The target is a chain of the transcriptional regulatory protein DegU from Streptomyces, and the binder is a nanobody.

Target sequence: MKPLTENHPLDFSCLTGREVEVLLLLASGEQNRRLARHLGIAERTIRAHTASIVRKLRLKSRFEAAIVAHLYADDIKDLETTQQRSAA

Starting binder sequence: EVKLVESGGGLVQPGGSLRLSCAASGSNSRLSLMGWYRQTPGKQRDLVADIFGLDFTKYGDSVKGRFTISRDNTKNTVYLQMNSLKPEDTAVYYCYGFGRNRRTYWGQGTQVTVSS

Predicted starting complex, target first:
């Protein structure tokens, strides 16, 4: 079943390394407090990274970002796929 | 430069167990995510398990409940305990790591063979 997101080509290359880490962790479904504790940063910083991810990937919400992270985890972890053949 | 060195593969009977290890060495880059993929001939690599930090784990559906990934914080080493092995688990197992420089590192792979 396809996800409910309407995202066209996703370009993960525009994310910073910290944003990629946050994005991958969003798939866990854990609360920001736990993510912040794990990464050793403040909760507001998690929220700022999440907002940047949502904006850069042209998503509607943190919820969509978590779905994207879940469905595209292999692509996000594999840099050679961040410039996907159909991303143009 | 980071190098990943796998160990622990081999031949085992169905129902048996193996423990894979993967040690990261080289540059001072820390790998936030480490894990294992496996590949059988003619198929794409499939996620077996990975671990972010020490306690955010993810498992492939076919290994959930049988395999356990863990990580030694002090040695930059990841372990995969594989129990109740089945012939379907036969594959080359590749360690991989991912860090903040957005680089992915792969080990050379280790063969796991479950005789049937």
């Amino acid at each position: 079943m396809k996800p409910l997101t309407e995202n066209h080509p996703l370009d993960f290359s525009c994310l910073t390394g910290r944003e990629v880490e946050v994005l991958l962790l969003l798939a866990s479904g854990e609360q920001n407090r736990r993510l912040a504790r794990h990464l050793g940063i403040a909760e507001r910083t998690i929220r700022a990274h999440t907002a940047s991810i949502v904006r850069k990937l042209r998503l509607k919400s943190r919820f969509e970002a978590a779905i994207v992270a879940h469905l595209y985890a292999d692509d996000i972890k594999d840099l050679e796929t961040t410039q996907q053949r159909s991303a143009a | 430069e980071v190098k990943l060195v796998e160990s622990g593969g081999g031949l085992v009977q169905p129902g048996g167990s193996l423990r894979l290890s993967c040690a990261a060495s080289g540059s001072n880059s820390r790998l936030s995510l480490m894990g294992w993929y496996r590949q059988t001939p003619g198929k794409q690599r499939d996620l077996v398990a990975d671990i972010f930090g020490l306690d955010f784990t993810k498992y492939g559906d076919s290994v959930k409940g049988r395999f356990t990934i863990s990580r030694d914080n002090t040695k930059n080493t990841v372990y995969l305990q594989m129990n109740s092995l089945k012939p379907e688990d036969t594959a080359v197992y590749y360690c991989y790591g991912f860090g903040r420089n957005r680089r992915t590192y792969w080990g050379q792979g280790t063969q796991v063979t479950v005789s049937s």

DegU is a response regulator, a protein that controls transcription by binding DNA. The target surface considered here is mostly helical. Its nonpolar part includes Phe12, Val20, Leu24, Leu25, Leu35, Leu39 and Leu79. Charged residues lie among these: Arg18, Arg34 and Lys77 are basic, while Glu21, Glu30, Asp74 and Asp78 are acidic. Short loop segments contribute Leu15 and Thr16.

Residues are numbered sequentially along each chain, so antibody numbering schemes do not apply. All structures and all effects of mutations described here are computed, not measured. The starting sequence has no reliably modelled pose, so its contacts cannot be stated. It serves as the first parent sequence, and each mutant is compared with the parent sequence current at that point.

### D55G

Asp55 lies in CDR2 of the binder, and the mutation replaces it with glycine. Its contacts in the parent sequence are unresolved. Of the two, the parent sequence and the D55G mutant, the better predicted binder is the parent sequence, which is retained. The mutant's pose is also uncertain. Glycine removes both the negative charge and the side chain, and the loss of one or both probably accounts for the result.

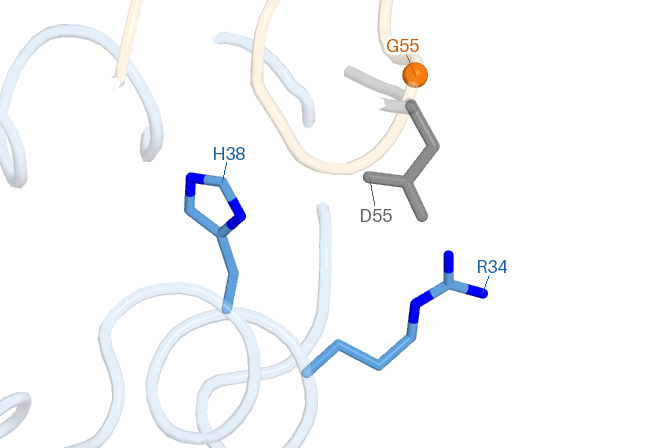
Close-up of D55G with the old side chain in gray, the new one in orange and target residues Arg34 and His38 in blue. Throughout, dashed lines are the polar contacts of just the one model drawn; the text goes by what most predictions agree on, which may be fewer bonds.

### R102W

Arg102 is a basic residue in CDR3, and here it becomes tryptophan. The parent model does not show dependably what the arginine touches. Relative to the parent sequence, the predicted affinity of the R102W mutant is lowered, and Arg102 stays. No trustworthy contacts can be given for Trp102. The mutation exchanges a positive charge for a bulky, uncharged ring, and the missing charge is a plausible cause.

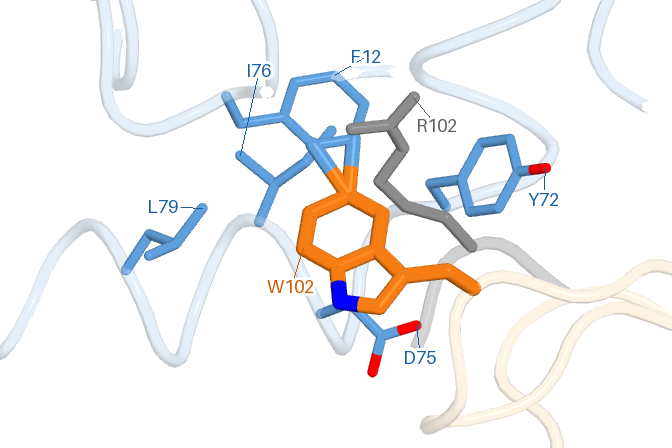
Close-up of R102W, the old binder laid onto the new pose, with target residues Phe12, Tyr72, Asp75, Ile76 and Leu79.

### D50N

Asp50 sits in CDR2. Asparagine is nearly the same size but carries no charge. The partners of Asp50 in the parent sequence remain unknown. For the D50N mutant against the target, the prediction is a loss in affinity, so the parent sequence is unchanged. Asn50 has no well-defined contacts either. Because size hardly changes, the lost negative charge is the likeliest reason.

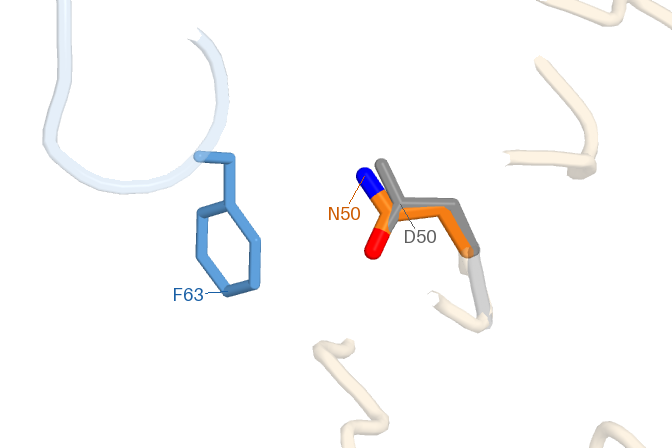
Close-up of D50N, the old binder laid onto the new pose, with target residue Phe63.

### D50E

The same CDR2 position now receives glutamate, which keeps the acid and lengthens the side chain. As before, the parent model gives no firm contacts for Asp50. Set against the parent sequence, the D50E mutant is predicted to be equivalent, and Asp50 is kept. Glu50 is modelled in a salt bridge with the target's Lys77. This suggests that an acidic side chain suits the position and that its exact length matters less.

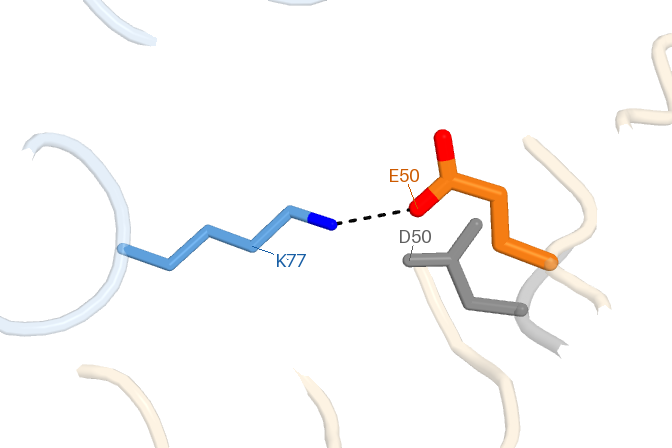
Close-up of D50E with target residue Lys77.

### F52L and G53E

Two neighbouring CDR2 residues change together: Phe52 becomes leucine and Gly53 becomes glutamate. Neither original residue has established contacts in the parent sequence. The predicted binding of this double mutant is weaker than that of the parent sequence, which stands. The mutant's contacts are equally unclear. One mutation removes an aromatic ring and the other adds a charge, and their effects cannot be separated here.

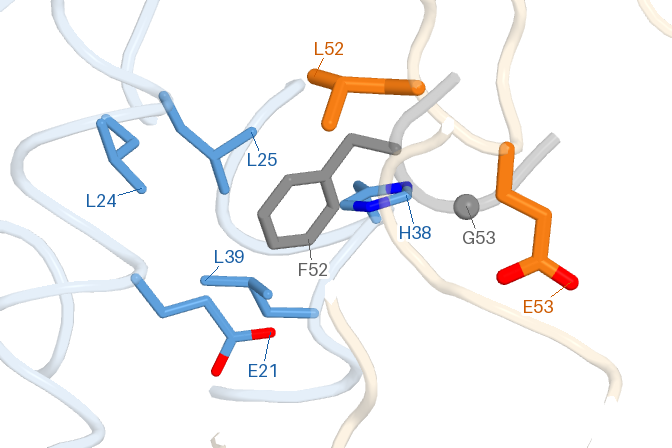
Close-up of F52L and G53E with target residues Glu21, Leu24, Leu25, His38 and Leu39.

### S32H and D55L

Ser32 in CDR1 becomes histidine, and Asp55 in CDR2 becomes leucine. The parent model leaves the surroundings of both residues undefined. The binder bearing S32H and D55L is predicted to engage the target less tightly than the parent sequence does, and neither mutation is kept. No reliable pose shows where His32 or Leu55 lies. The loss of the acid at position 55 may contribute, as D55G also removes it, but the share due to His32 is unknown.

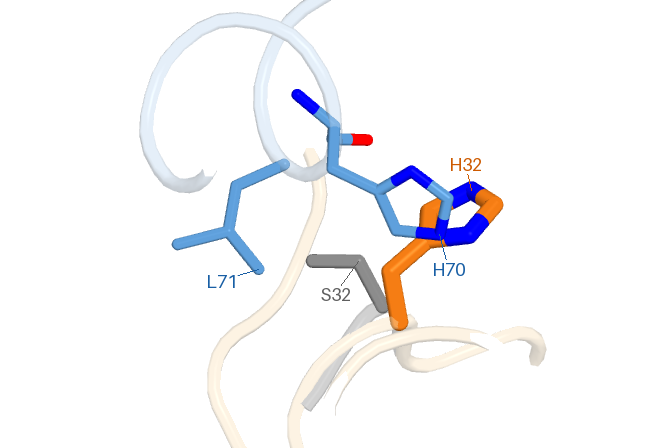
Close-up of S32H, the old binder laid onto the new pose, with target residues His70 and Leu71.

### F56N

Phe56, a large aromatic residue in CDR2, is replaced by the smaller, polar asparagine. What the ring touches in the parent sequence is not settled. Of the parent sequence and the F56N mutant, the parent sequence is the better predicted binder, and Phe56 remains. The model of the mutant does not place Asn56 with confidence. The likely cause is the loss of nonpolar aromatic surface.

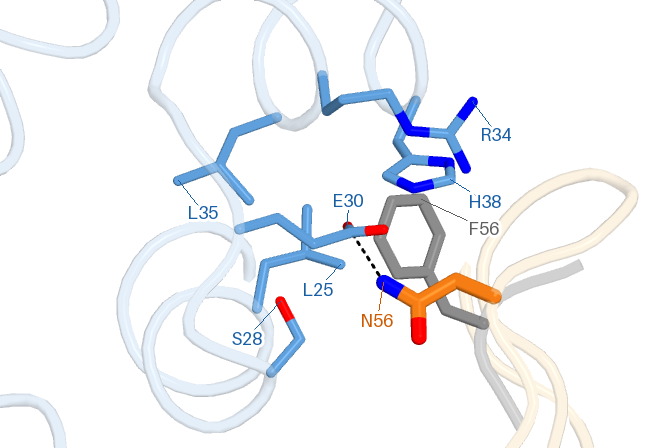
Close-up of F56N with target residues Leu25, Ser28, Glu30, Arg34, Leu35 and His38.

### R102V

Position 102 in CDR3 is revisited, this time with valine, which is short, nonpolar and uncharged. The contacts of Arg102 are still unresolved in the parent sequence. The R102V mutation is predicted to lower affinity relative to the parent sequence, so arginine is retained. Val102 has no dependable contacts. Valine and tryptophan differ greatly in size but both lack a positive charge, which again points to charge as the probable factor.

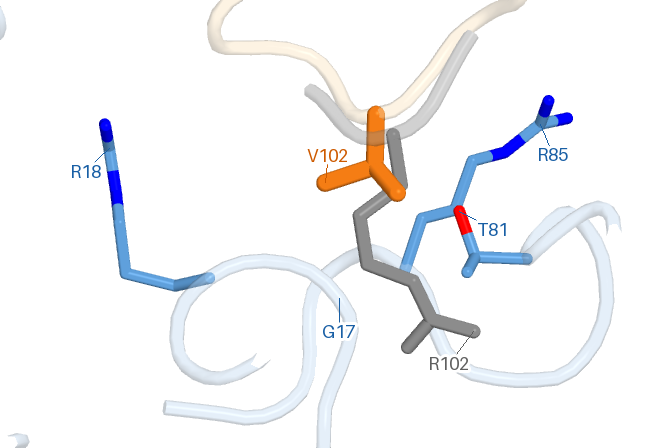
Close-up of R102V, the old binder laid onto the new pose, with target residues Gly17, Arg18, Thr81 and Arg85.

### F98E

Phe98 in CDR3 becomes glutamate, so an aromatic side chain gives way to an acidic one. The parent model cannot say which target residues Phe98 meets. For the F98E mutant against the target, a loss in affinity is predicted, and the parent sequence keeps Phe98. The new pose is no clearer than the old. A charged side chain is probably a poor substitute for a nonpolar ring at this position.

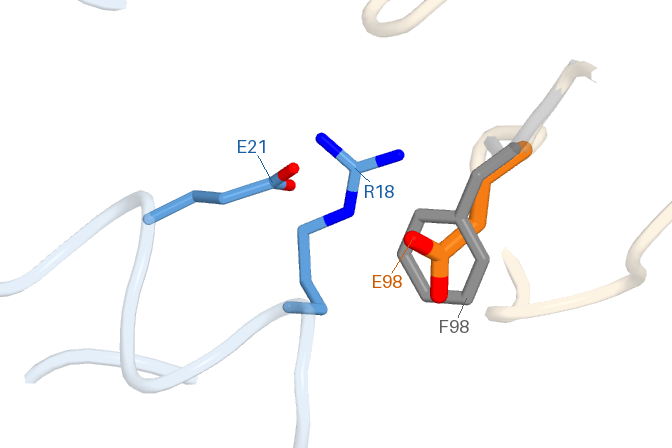
Close-up of F98E, the old binder laid onto the new pose, with target residues Arg18 and Glu21.

### S32A and D55T

Ser32 and Asp55 change together again, to alanine and threonine. Both mutations shorten or simplify the side chain, and Thr55 is polar but uncharged. The parent contacts remain undefined. In comparison with the parent sequence, this double mutant is predicted to be worse, and it is set aside. Its own contacts cannot be read reliably. Every mutant so far that lacks the acid at position 55 shows a predicted loss, although Ala32 may also play a part here.

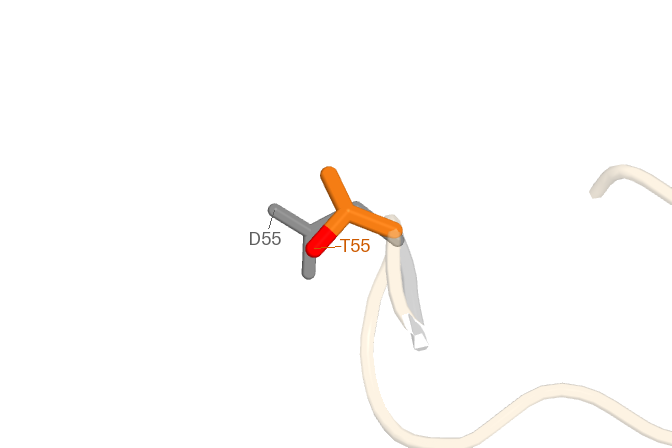
Close-up of D55T, the old binder laid onto the new pose, with no target residue close enough to be drawn.

### L33Y

Leu33 in CDR1 becomes tyrosine, which is larger and aromatic and carries a hydroxyl group. The parent model gives no firm contacts for the leucine. The predicted binding of the L33Y mutant is on par with that of the parent sequence, and Leu33 is kept. Tyr33 is modelled against the target's Leu24. Both side chains offer nonpolar surface, which may be why the exchange is tolerated.

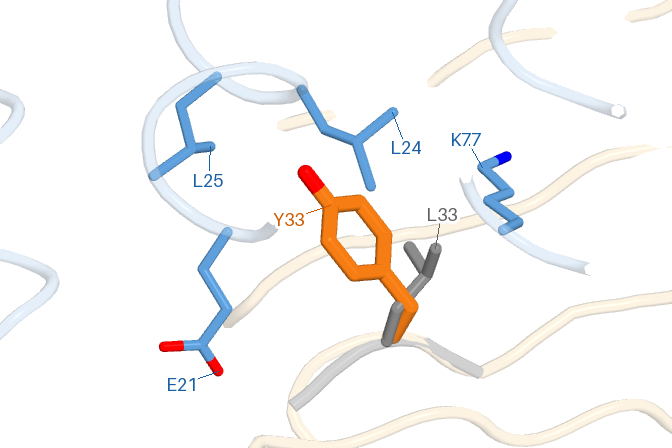
Close-up of L33Y with target residues Glu21, Leu24, Leu25 and Lys77.

### R102K

Arg102 in CDR3 becomes lysine, which keeps the positive charge on a slimmer side chain. The arginine's contacts are not defined in the parent sequence. The binder bearing R102K is predicted to engage the target more tightly than the parent sequence does, and it becomes the new parent sequence. Lys102 hydrogen-bonds to the backbone of the target's Ser13 and Leu15 and packs against Thr16, Gly17 and Val20. The slimmer charged end may fit better among these residues, but without a reliable pose for Arg102 the comparison stays tentative.

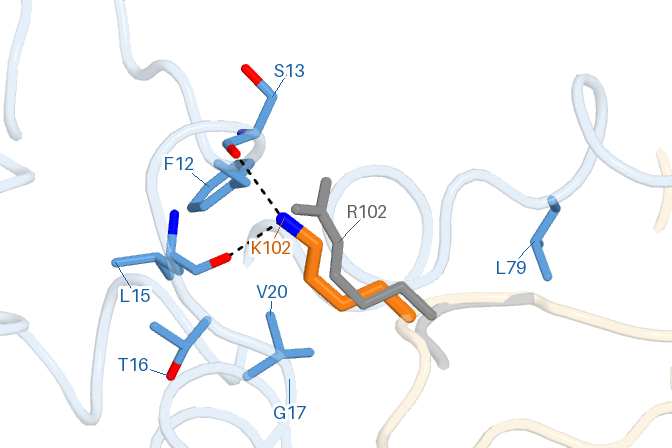
Close-up of R102K with target residues Phe12, Ser13, Leu15, Thr16, Gly17, Val20 and Leu79.

### K102L

The newly acquired Lys102 is replaced by leucine. In the parent sequence this lysine bonds to the backbone of target residues Ser13 and Leu15 and lies against Thr16, Gly17 and Val20. Of the two, the parent sequence is by far the better predicted binder, and Lys102 stays. The mutant has no dependable pose. Leucine's side chain can form neither hydrogen bonds nor charge interactions, which probably explains the large loss.

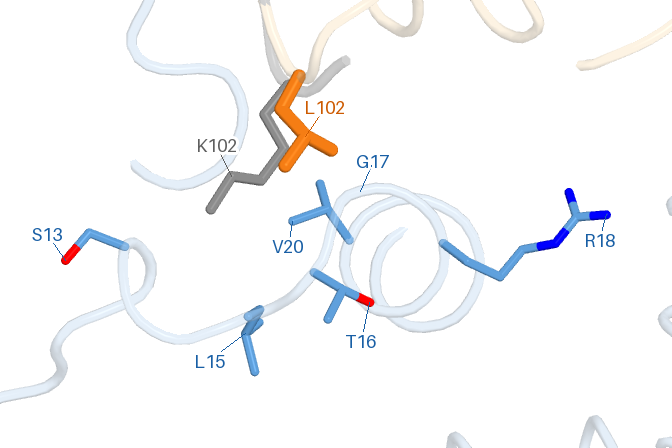
Close-up of K102L, the mutant laid onto the earlier design's pose, with target residues Ser13, Leu15, Thr16, Gly17, Arg18 and Val20.

### F52W and R103N

Phe52 in CDR2 becomes tryptophan, and Arg103 in CDR3 becomes asparagine. In the parent sequence Phe52 packs against the target's Glu21, Leu25, His38 and Leu39, whereas Arg103 makes no lasting contact with the target. Relative to the parent sequence, the predicted affinity of the double mutant is greatly lowered, and both original residues are retained. The new side chains cannot be placed reliably. Trp52 may be too large for the space that Phe52 fills, but the pair alone does not show which mutation is responsible.

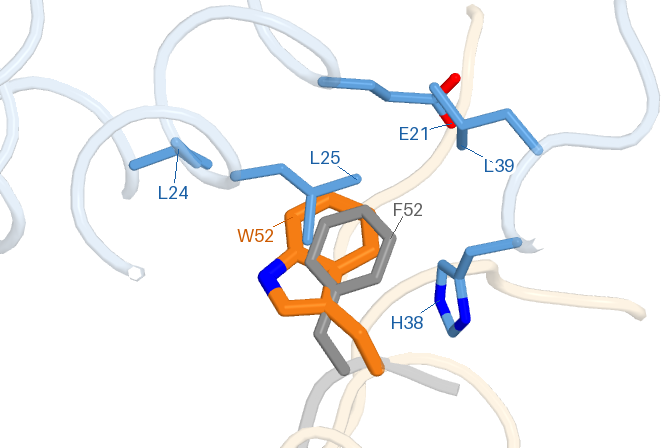
Close-up of F52W with target residues Glu21, Leu24, Leu25, His38 and Leu39.

### T104N

Thr104, near the end of CDR3, becomes asparagine, so an amide replaces a hydroxyl group. The threonine side chain hydrogen-bonds to the backbone of the target's Lys77. For the T104N mutant against the target, a gain in affinity is predicted, and Asn104 enters the parent sequence alongside Lys102. Asn104 makes the same hydrogen bond to the Lys77 backbone. The listed contacts therefore do not explain the gain.

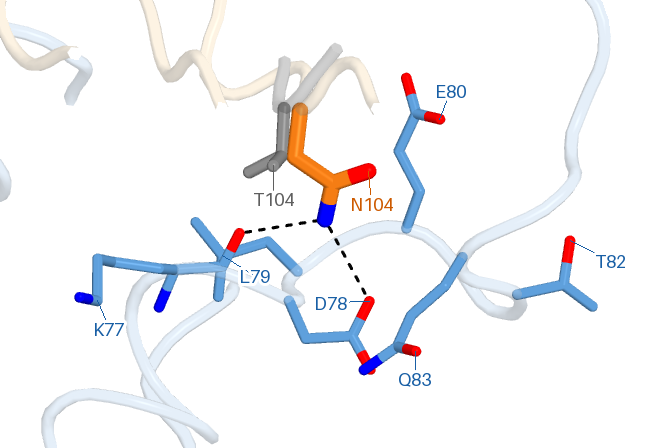
Close-up of T104N with target residues Lys77, Asp78, Leu79, Glu80, Thr82 and Gln83.

### F98Y

Phe98 in CDR3 becomes tyrosine, which adds only a hydroxyl group to the ring. In the parent sequence Phe98 packs against the target's Val20, Leu24 and Lys77. Measured against that parent, the F98Y mutant is predicted to be far worse, and phenylalanine is kept. No confident pose emerges for Tyr98. The added polar group is the only chemical difference, and it probably sits poorly in largely nonpolar surroundings.

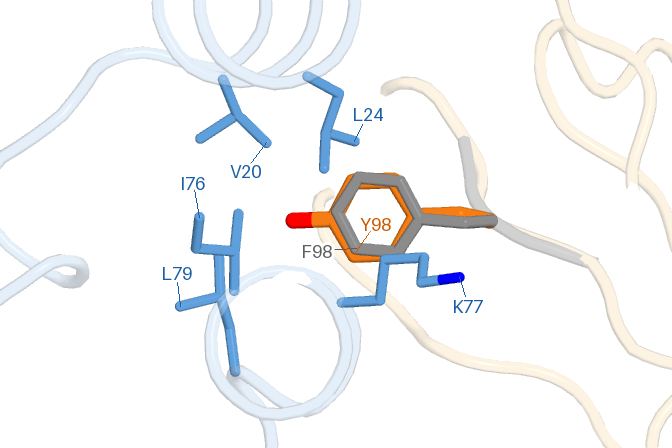
Close-up of F98Y, the mutant laid onto the earlier design's pose, with target residues Val20, Leu24, Ile76, Lys77 and Leu79.

### F52W

Tryptophan is placed at position 52 in CDR2 again, now as the only mutation. Phe52 still packs against the target's Glu21, Leu25, His38 and Leu39. The predicted binding of the F52W mutant is much weaker than that of the parent sequence, so Phe52 remains. The contacts of Trp52 are not resolved. The single mutation is enough for a large predicted loss, probably because the larger ring system does not fit where phenylalanine does.

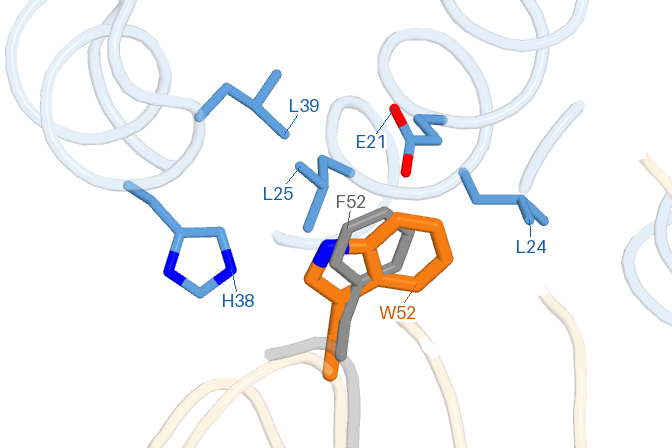
Close-up of F52W as a single mutation, with target residues Glu21, Leu24, Leu25, His38 and Leu39.

### K58I and R100L

Two basic residues become nonpolar: Lys58 in CDR2 changes to isoleucine and Arg100 in CDR3 to leucine. Lys58 only grazes the target's Ala73. Arg100 packs against the target's Gly17, Arg18 and Glu21, with its charge unfavourably close to that of Arg18. The binder bearing both mutations is predicted to engage the target less tightly than the parent sequence does, and neither is carried forward.

Ile58 makes no lasting contact, and Leu100 keeps only Arg18. Elsewhere in the binder, Phe52 gains the target's Leu24 but loses His38, Lys102 regains Thr16, Phe98 loses Leu24, and Tyr37 loses a hydrogen bond to Asp74. Leucine cannot offer a positive charge to the acidic Glu21, which may contribute, but the two mutations are not separated.

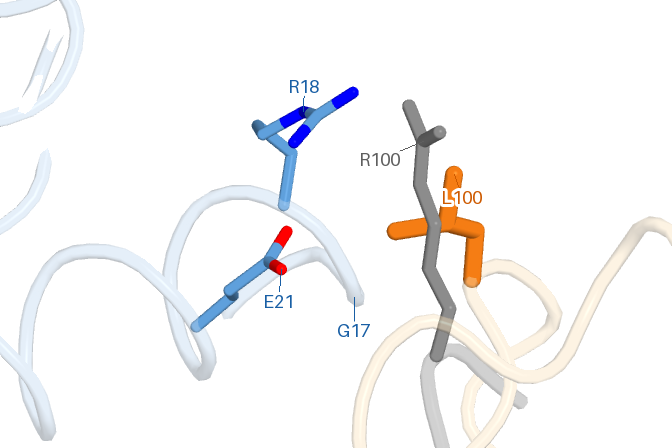
Close-up of R100L with target residues Gly17, Arg18 and Glu21.

### L33I and F98W

Leu33 in CDR1 becomes isoleucine, and Phe98 in CDR3 becomes tryptophan. In the parent sequence Leu33 packs against the target's Lys77, and Phe98 against Val20, Leu24 and Lys77. Of the parent sequence and this double mutant, the double mutant is by a large margin the better predicted binder, and both mutations are adopted.

Ile33 has only marginal contact with the target's Leu24 and Lys77, while Trp98 packs against Val20, Glu21 and Lys77. The gain comes despite lost hydrogen bonds from Tyr37 to Asp74 and Lys77, and from Tyr96 to the Lys77 backbone. The broader aromatic surface of Trp98 may compensate, but no mutant tests either mutation alone.

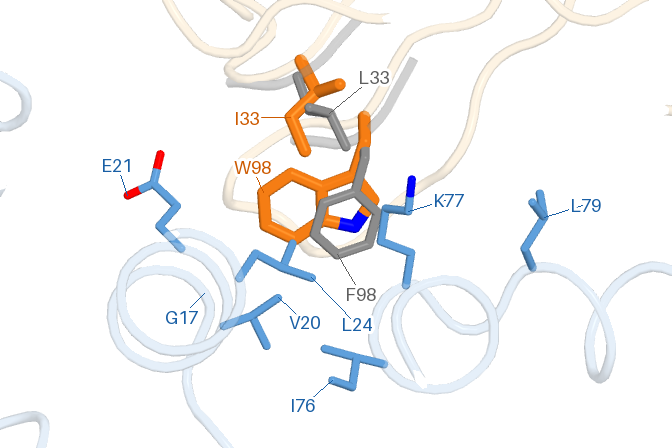
Close-up of F98W and L33I with target residues Gly17, Val20, Glu21, Leu24, Ile76, Lys77 and Leu79.

### Best sequence

The best sequence overall is this last double mutant. It differs from the starting sequence by L33I, F98W, R102K and T104N, and its predicted binding is far stronger. Its modelled interface is moderately confident.

Final binder sequence: EVKLVESGGGLVQPGGSLRLSCAASGSNSRLSIMGWYRQTPGKQRDLVADIFGLDFTKYGDSVKGRFTISRDNTKNTVYLQMNSLKPEDTAVYYCYGWGRNKRNYWGQGTQVTVSS

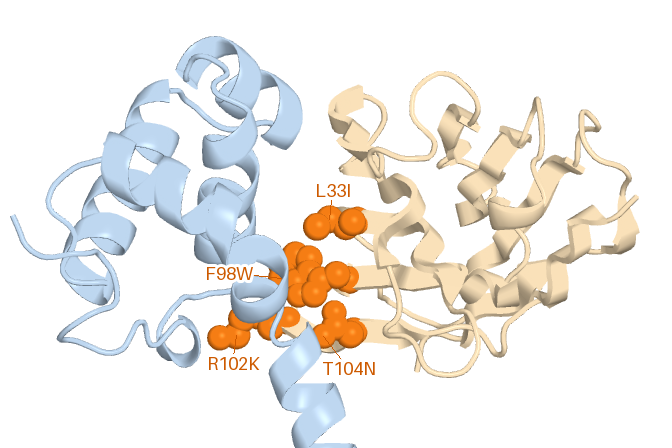
The whole final complex, target in pale blue and binder in pale orange, with the side chains that differ from the start as orange spheres.

### What this target favours in a binder

The predictions favour a binder that combines aromatic packing with well-placed charges. In CDR2, phenylalanine suits position 52, where it meets the target's Glu21, Leu25, His38 and Leu39; tryptophan is strongly disfavoured there. Phe56 covers the target's Leu25 and Leu35 and neighbouring residues, and polar asparagine is a poor replacement.

Acidic side chains are favoured at two CDR2 positions. At position 50, aspartate and glutamate are predicted to be equivalent, each able to pair with the target's Lys77, while uncharged asparagine is worse. Asp55 forms a salt bridge with the target's Arg34 and a hydrogen bond to His38. Glycine there is unfavourable; leucine and threonine were tried only together with changes at Ser32, which itself hydrogen-bonds to the target's Glu21.

In CDR3, position 102 calls for lysine, which reaches the backbone of the target's Ser13 and Leu15; uncharged replacements should be avoided. Position 98 needs a large aromatic side chain without tyrosine's hydroxyl group or glutamate's charge. Tryptophan looks best, although its benefit is not separated from that of Ile33. Asn104 is preferred over threonine for reasons the contacts leave open. Arg100 is worth keeping for its salt bridge with the target's Glu21, with the reservation that its replacement was tested only alongside K58I.